The target is an acylphosphatase from Arachnida.

Target sequence: MLQSVDFEVFGIVQGVFFRKYTRDKGKDLNLKGWCMNTSKGTVVGTMQGKEENIEEMKNWLRRTGSPMSKIEKCIFTNERHISKEEFSDFFIKKGDKMYSK

Starting minibinder sequence: MLSIKELVRLFFEVMFDIDEYADKYGVLTIEEKEQLAMLGKEFLDLVEDSSPEKLKKHQEKLQELIKKEKKVFDESKNIKEVISIIEELVKVLQ

Here is the predicted structure of the unmutated complex.
């Protein structure tokens, strides 16, 4: 049974390779979707795939993340059953520019 | 001379810049990402676990290396050299 879930992760999650680790973990769990940095300092995204793999990804997002991250909380929304995945891969989406060089 | 808190902030600033640069240009190998992230965590854990006296003793060397990390990345984007500098940071506090 396929599920879709939106997420937002709060804490020290930008500049710590969090999006890259999220992409790689999503791919390892055969999930499709995307993630990106937001201007308010969080990481958001959508993940889609088998319900059991979605639950494993939720636990990873809540408790583990990237090595340098410190996760304060994770919010999951728009949780629904779907008949077909809407993405072909798990990718990092370019977010709003909130930093300068 | 920067305080330990300011040095940790500068270290995060450089890591942030590397993360964003790698995203923008797609240039970081899986191995390089893992090395940067794991060494970065190790350094930060060592800072947290070190006594204030030990950190003060090494403060000048830490500053030298973190400023070198920033300079190397800002001027050359040489990820392998950045990794080597973080390895030196870890060794300072081991």
């Amino acid at each position: 049974m396929l599920q879709s879930v939106d997420f937002e992760v709060f804490g020290i999650v930008q500049g710590v390779f969090f999006r890259k680790y999220t992409r790689d973990k999503g791919k390892d769990l055969n999930l499709k979707g995307w993630c990106m940095n937001t201007s308010k300092g969080t990481v958001v995204g959508t993940m889609q795939g088998k319900e059991e793999n979605i639950e494993e990804m939720k636990n990873w997002l809540r408790r583990t993340g990237s090595p340098m991250s410190k996760i304060e909380k994770c919010i999951f929304t728009n949780e629904r059953h779907i008949s077909k995945e809407e993405f072909s891969d798990f990718f990092i989406k370019k977010g709003d520019k909130m930093y300068s060089k | 001379m920067l305080s330990i808190k300011e040095l940790v902030r500068l270290f995060f600033e450089v890591m942030f810049d590397i993360d964003e640069y790698a995203d923008k240009y797609g240039v970081l190998t899986i191995e390089e990402k893992e090395q940067l992230a794991m060494l970065g965590k190790e350094f930060l854990d060592l800072v947290e676990d070190s006594s204030p006296e030990k950190l003060k003793k090494h403060q000048e060397k830490l500053q030298e290396l973190i400023k070198k990390e920033k300079k190397v990345f800002d001027e050359s984007k040489n990820i392998k050299e950045v990794i080597s500098i973080i390895e030196e940071l870890v060794k300072v506090l081991q």

All structures and outcomes described here come from computed predictions, not from measurements.

The first variant carried K41G, at a helix 2 lysine that lay against target P67. With this change, predicted binding dropped sharply. The binder could no longer be placed reliably on the target. Glycine has no side chain to cover the proline and tends to destabilize helices, and either effect may have contributed.

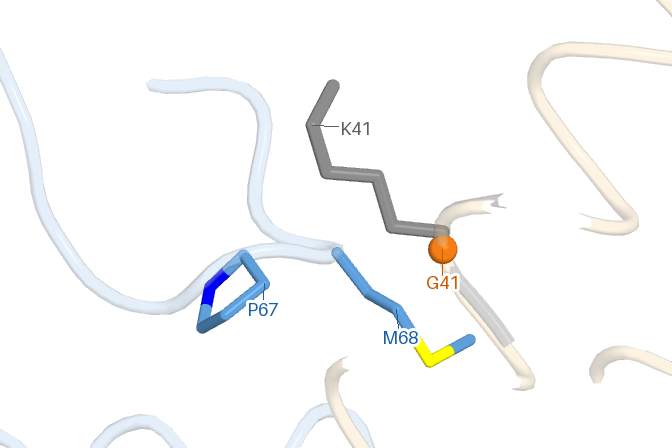
K41G laid onto the parent's pose near target P67 and M68, with the old side chain gray, the new residue orange and the target's residues blue. These views use one predicted model apiece and draw its polar contacts as dashes; the text counts only contacts that most of the models share.

F16L replaced a helix 1 ring that rested on target Q14 and G15. Once it was introduced, the design became a weaker predicted binder. Leucine reached only G15, and binder D19 lost its hydrogen bond to the backbone of target V16. A flat ring probably covers this loop better.

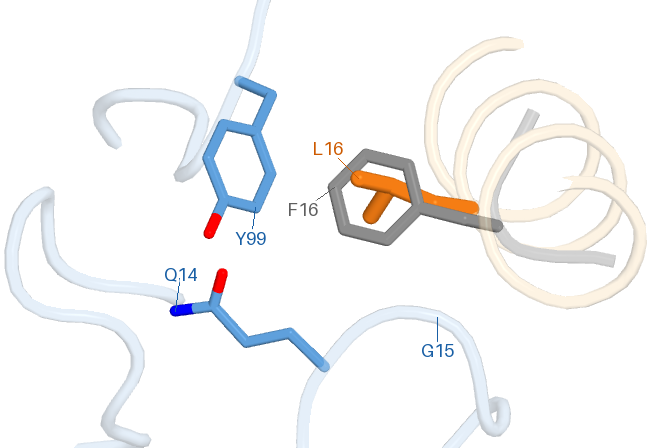
F16L beside target Q14, G15 and Y99.

E20L changed a helix 1 glutamate that formed a salt bridge with target R19 and a hydrogen bond with target N37. Judged against the parent sequence, the variant's modelled hold was far looser. No dependable binding arrangement emerged, possibly because a hydrophobic side chain is poorly suited to this polar patch.

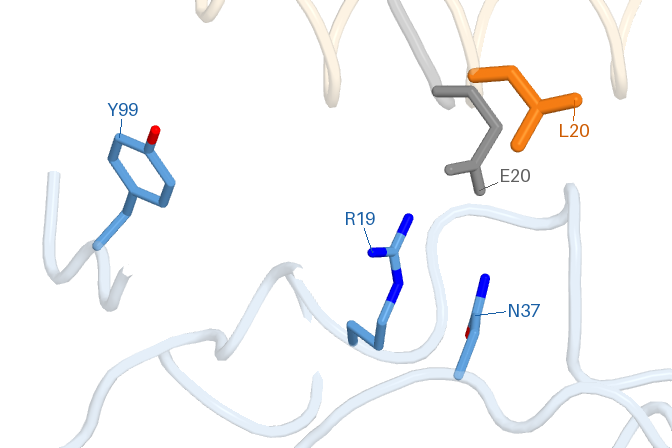
E20L with target R19, N37 and Y99.

L36W altered a helix 2 leucine in contact with target F17. Following this change, computed binding was greatly reduced. The binder's position became uncertain. Several binder side chains already surrounded F17, so there may have been too little room for tryptophan.

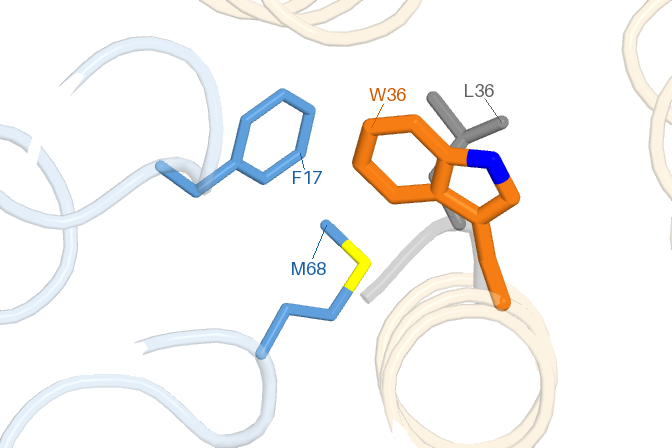
L36W near target F17 and M68.

F12R put arginine in place of a helix 1 phenylalanine that touched target V16 and M68. With it in the binder, binding was predicted to improve greatly, and this variant became the parent sequence. R12 lay against target I12 instead, while binder D23 gained packing against target R19. Arginine may suit the site because its long stem can touch a hydrophobic residue while its charged tip stays in water, though the contacts do not fully explain so large a gain.

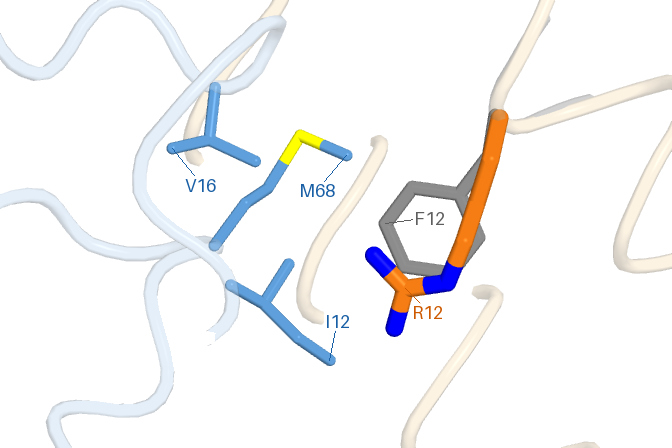
F12R among target I12, V16 and M68.

F11L/I18L changed two helix 1 residues: F11 only grazed target M68, and I18 sat against target F17. Given this pair, predicted binding fell steeply. There was no reliable complex to inspect. Both positions stayed hydrophobic, which suggests that shape mattered, either at the interface or within the binder's fold, but neither change was tested alone.

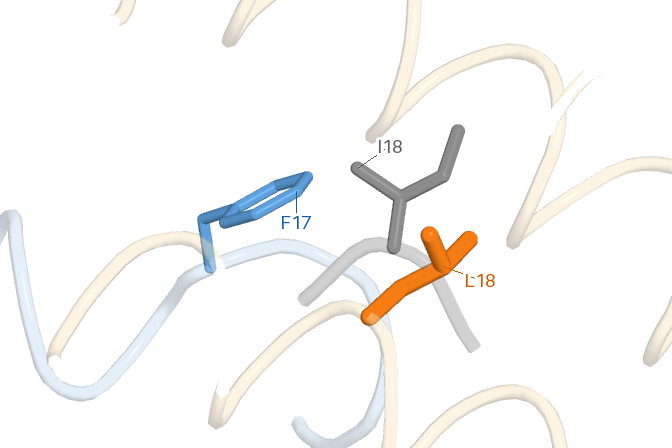
I18L next to target F17.

I30D/L39N placed polar side chains at two helix 2 positions that had no lasting contact with the target. Once they were introduced, the design became a tighter predicted binder, and both were carried forward. D30 lay against target K20 and formed a salt bridge with target R23, despite the like charge of target D24 nearby. N39 still made no consistent contact.

Elsewhere, binder R12 gained a hydrogen bond to the backbone of target M68, the backbone of binder D23 bonded to target K94, and binder E34 settled against target K20. Binder M15 and I18 lost their packing with target F17, and binder D19 lost its backbone hydrogen bond to target K20. The new charge pair is a plausible source of the gain, although I30D was not tested separately.

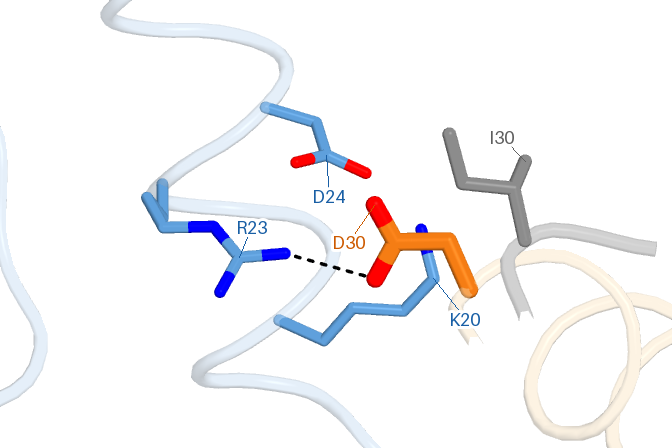
I30D with target K20, R23 and D24.

F16Y/K24G added a hydroxyl to the binder's ring over target Q14 and G15, and removed a helix 1 lysine that just brushed target K97. Compared with the parent sequence, the modelled hold was looser. Y16 kept both loop contacts and also reached target M98, but the contacts just gained by binder R12, D23 and E34 disappeared. Glycine may have loosened helix 1, though this pair could not separate the two changes.

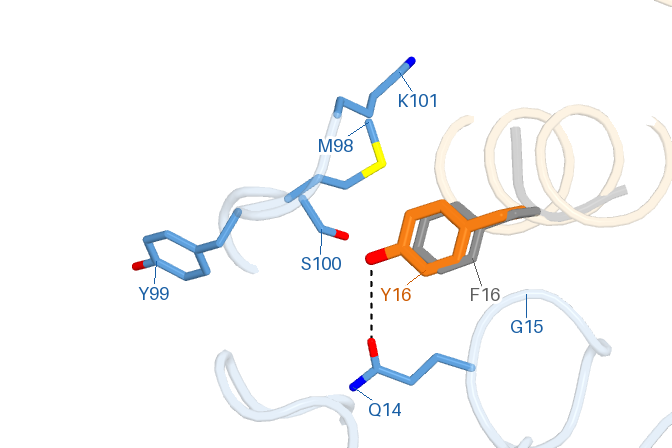
F16Y with target Q14, G15, M98, Y99, S100 and K101.

F16Y/L36V combined the same change over target Q14 and G15 with a shorter side chain where binder L36 met target F17. Following these changes, computed binding was essentially unaltered, and the parent sequence was kept. Both new residues preserved the old contacts. Unless the changes offset each other, tyrosine was tolerated, which makes K24G the likelier cause of the previous loss. Binder position 36 appeared to accept a smaller residue more readily than a much larger one.

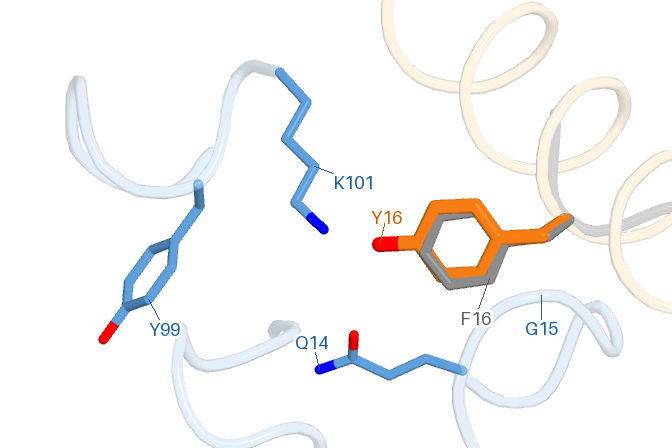
F16Y beside target Q14, G15, Y99 and K101.

M15I/L44W changed one residue in each of helices 1 and 2, both touching target M68. With these in the binder, binding was expected to weaken greatly. I15 still met M68, but W44 had no stable target contact. Binder R12 lost its bond to the M68 backbone, and binder E34 its packing with target K20. Either the branched isoleucine or the bulky tryptophan could have disturbed the fit around M68.

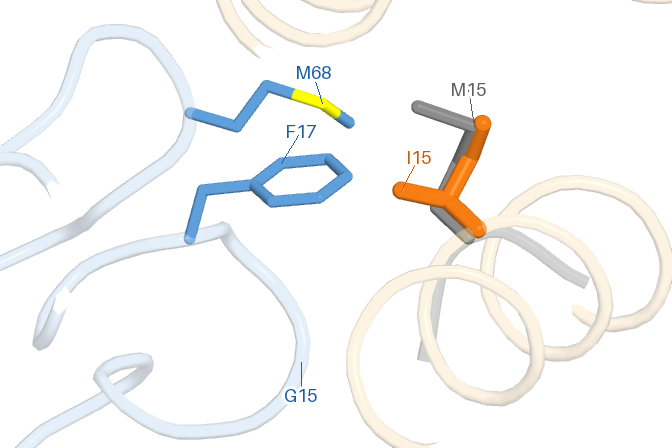
M15I near target G15, F17 and M68.

E34L replaced a helix 2 glutamate that leaned on target K20 and formed a salt bridge with it, close to the like charge of target D24. Given this change, predicted binding dropped heavily. Leucine only skimmed target Y21, and binder D30 lost its packing with K20. This position probably needs a side chain that can make a polar contact with the target helix.

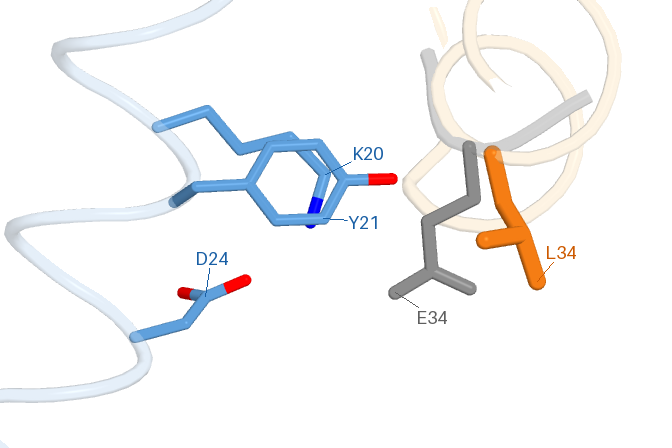
E34L with target K20, Y21 and D24.

S3T/E34H changed a binder loop serine with no regular target contact, along with the same glutamate beside target K20. Once both were introduced, the design was predicted to bind neither more tightly nor more weakly, and neither was kept. T3 stayed out of the interface, H34 formed a hydrogen bond with target Y21, and binder D23 lost its backbone bond to target K94. The bond to Y21 may have made up for the missing salt bridge.

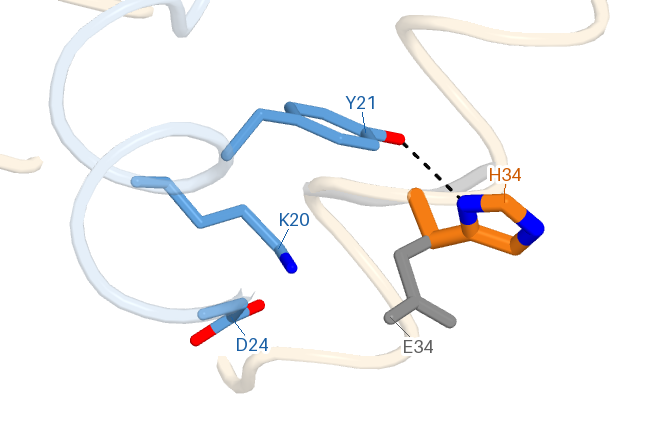
E34H with target K20, Y21 and D24.

E20D shortened the binder's acidic side chain that engaged target R19 and N37. Judged against the parent sequence, the modelled hold was about as firm, and the glutamate was retained. Aspartate made no persistent target contact, so those particular bonds seemed dispensable here. Taken with E20L, which was made in an earlier parent, this suggests that polarity or negative charge near R19 mattered more than exact reach.

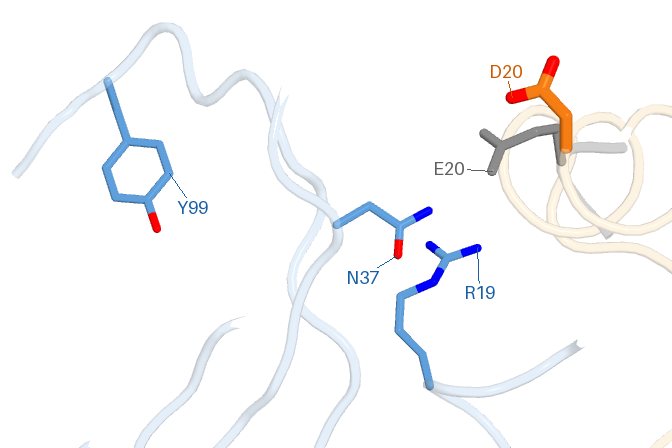
E20D near target R19, N37 and Y99.

R12N/E34K removed the binder arginine that touched target I12 and bonded to the backbone of target M68, near the like charge of target K70. It also reversed the charge of the glutamate paired with target K20. Following these changes, computed binding was much reduced. N12 only grazed M68, and K34 only grazed target K20 and Y21. Packing was also lost between binder D30 and K20, and between binder L44 and M68. Asparagine may have been too short and lysine repelled by K20, but their shares of the loss are unknown.

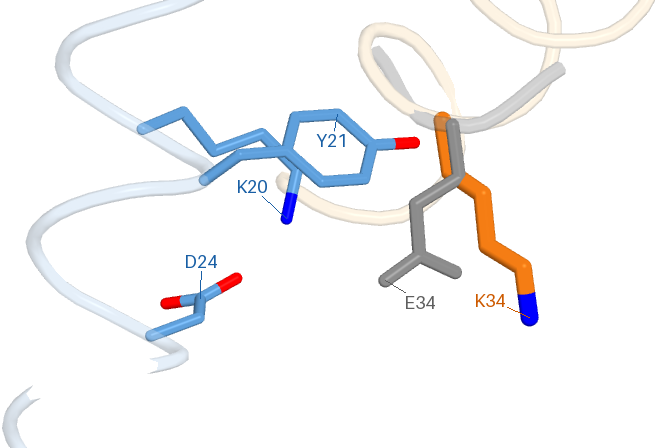
E34K with target K20, Y21 and D24.

F16I/A37M replaced the binder's ring over target Q14 and G15 and enlarged a helix 2 alanine tucked against target Y21 and P67. With this pair in place, binding was predicted to weaken severely. I16 kept only G15, while M37 spread across target V16, F17, Y21, P67 and M68. Binder E34 and L44 lost their packing with target K20 and M68, respectively. Methionine may have crowded the interface despite touching more of it, and losing the ring may have hurt as it did in F16L.

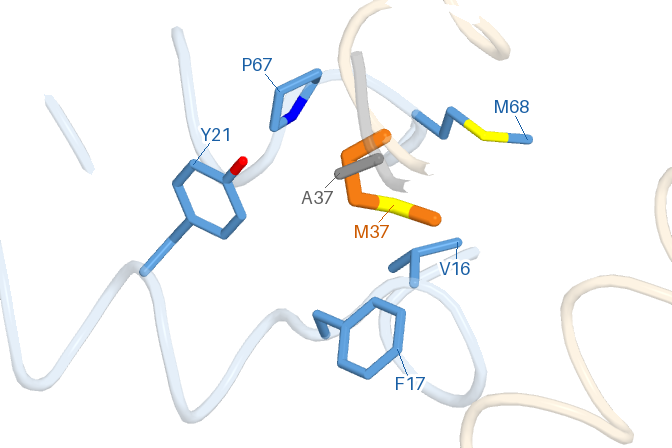
A37M among target V16, F17, Y21, P67 and M68.

D23M/K33I made two charged binder residues hydrophobic. In helix 1, D23 lay against target R19, formed salt bridges with R19 and target K94, and had a backbone hydrogen bond to K94. In helix 2, K33 touched target F17 and K20, close to the like charge of target R23. Given these changes, predicted binding rose, and both were kept.

M23 rested on target R19, K20 and I92, and I33 kept the contacts with F17 and K20. Binder I18 regained F17, while binder D30 exchanged its R23 salt bridge and K20 packing for a salt bridge with K20. Binder R12 lost its bond to the backbone of target M68. Covering the nonpolar stems of the target's basic residues and easing repulsion near R23 could both have helped, but neither change was isolated.

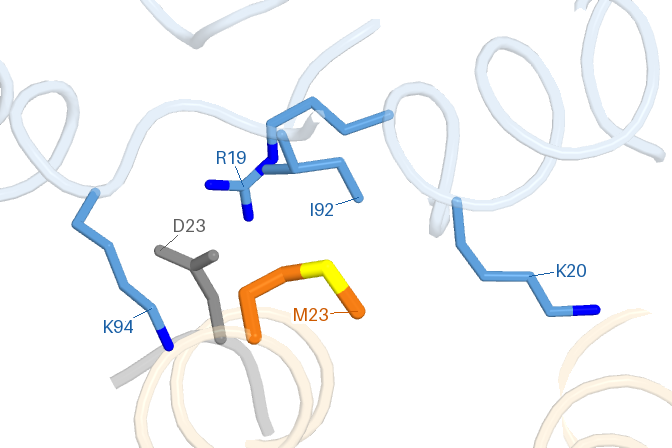
D23M with target R19, K20, I92 and K94.

The best design overall carried F12R/D23M/I30D/K33I/L39N and was predicted to bind far better than the starting sequence, with a confidently modelled interface.

Final sequence: MLSIKELVRLFREVMFDIDEYAMKYGVLTDEEIEQLAMNGKEFLDLVEDSSPEKLKKHQEKLQELIKKEKKVFDESKNIKEVISIIEELVKVLQ

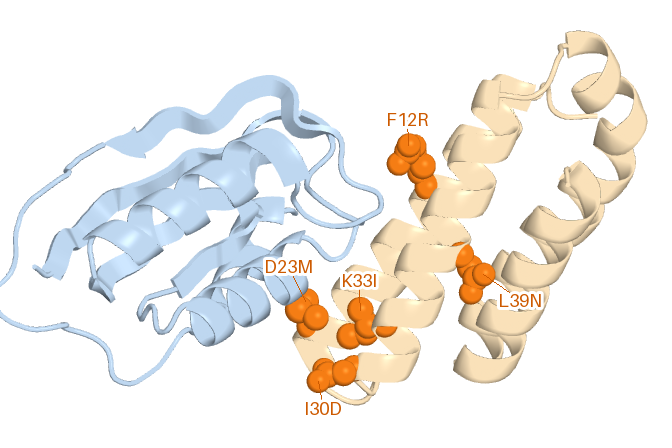
The whole final complex, with the target pale blue, the binder pale orange and the side chains that differ from the start as orange spheres.

For this target, the predictions favored a binder that gripped the loop from Q14 to F17. Binder D19, which was never varied, bonded to that loop's backbone and paired with target R19, while an aromatic ring at binder position 16 covered Q14 and G15. Binder M15, I18, I33 and L36 surrounded F17 with medium-sized hydrophobic side chains, and binder A37, M38 and K41 covered target P67. Around this center, the preferred binder residues were arginine at 12, an acid at 20, and glutamate or histidine at 34. Aspartate at 30, methionine at 23 and isoleucine at 33 were also favored, each as part of a paired change.

The predictions argued against glycine at binder position 41, tryptophan at 36, and leucine at 16, 20 or 34. F11L/I18L, F16Y/K24G, M15I/L44W, R12N/E34K and F16I/A37M were disfavored as pairs, without showing which change was responsible.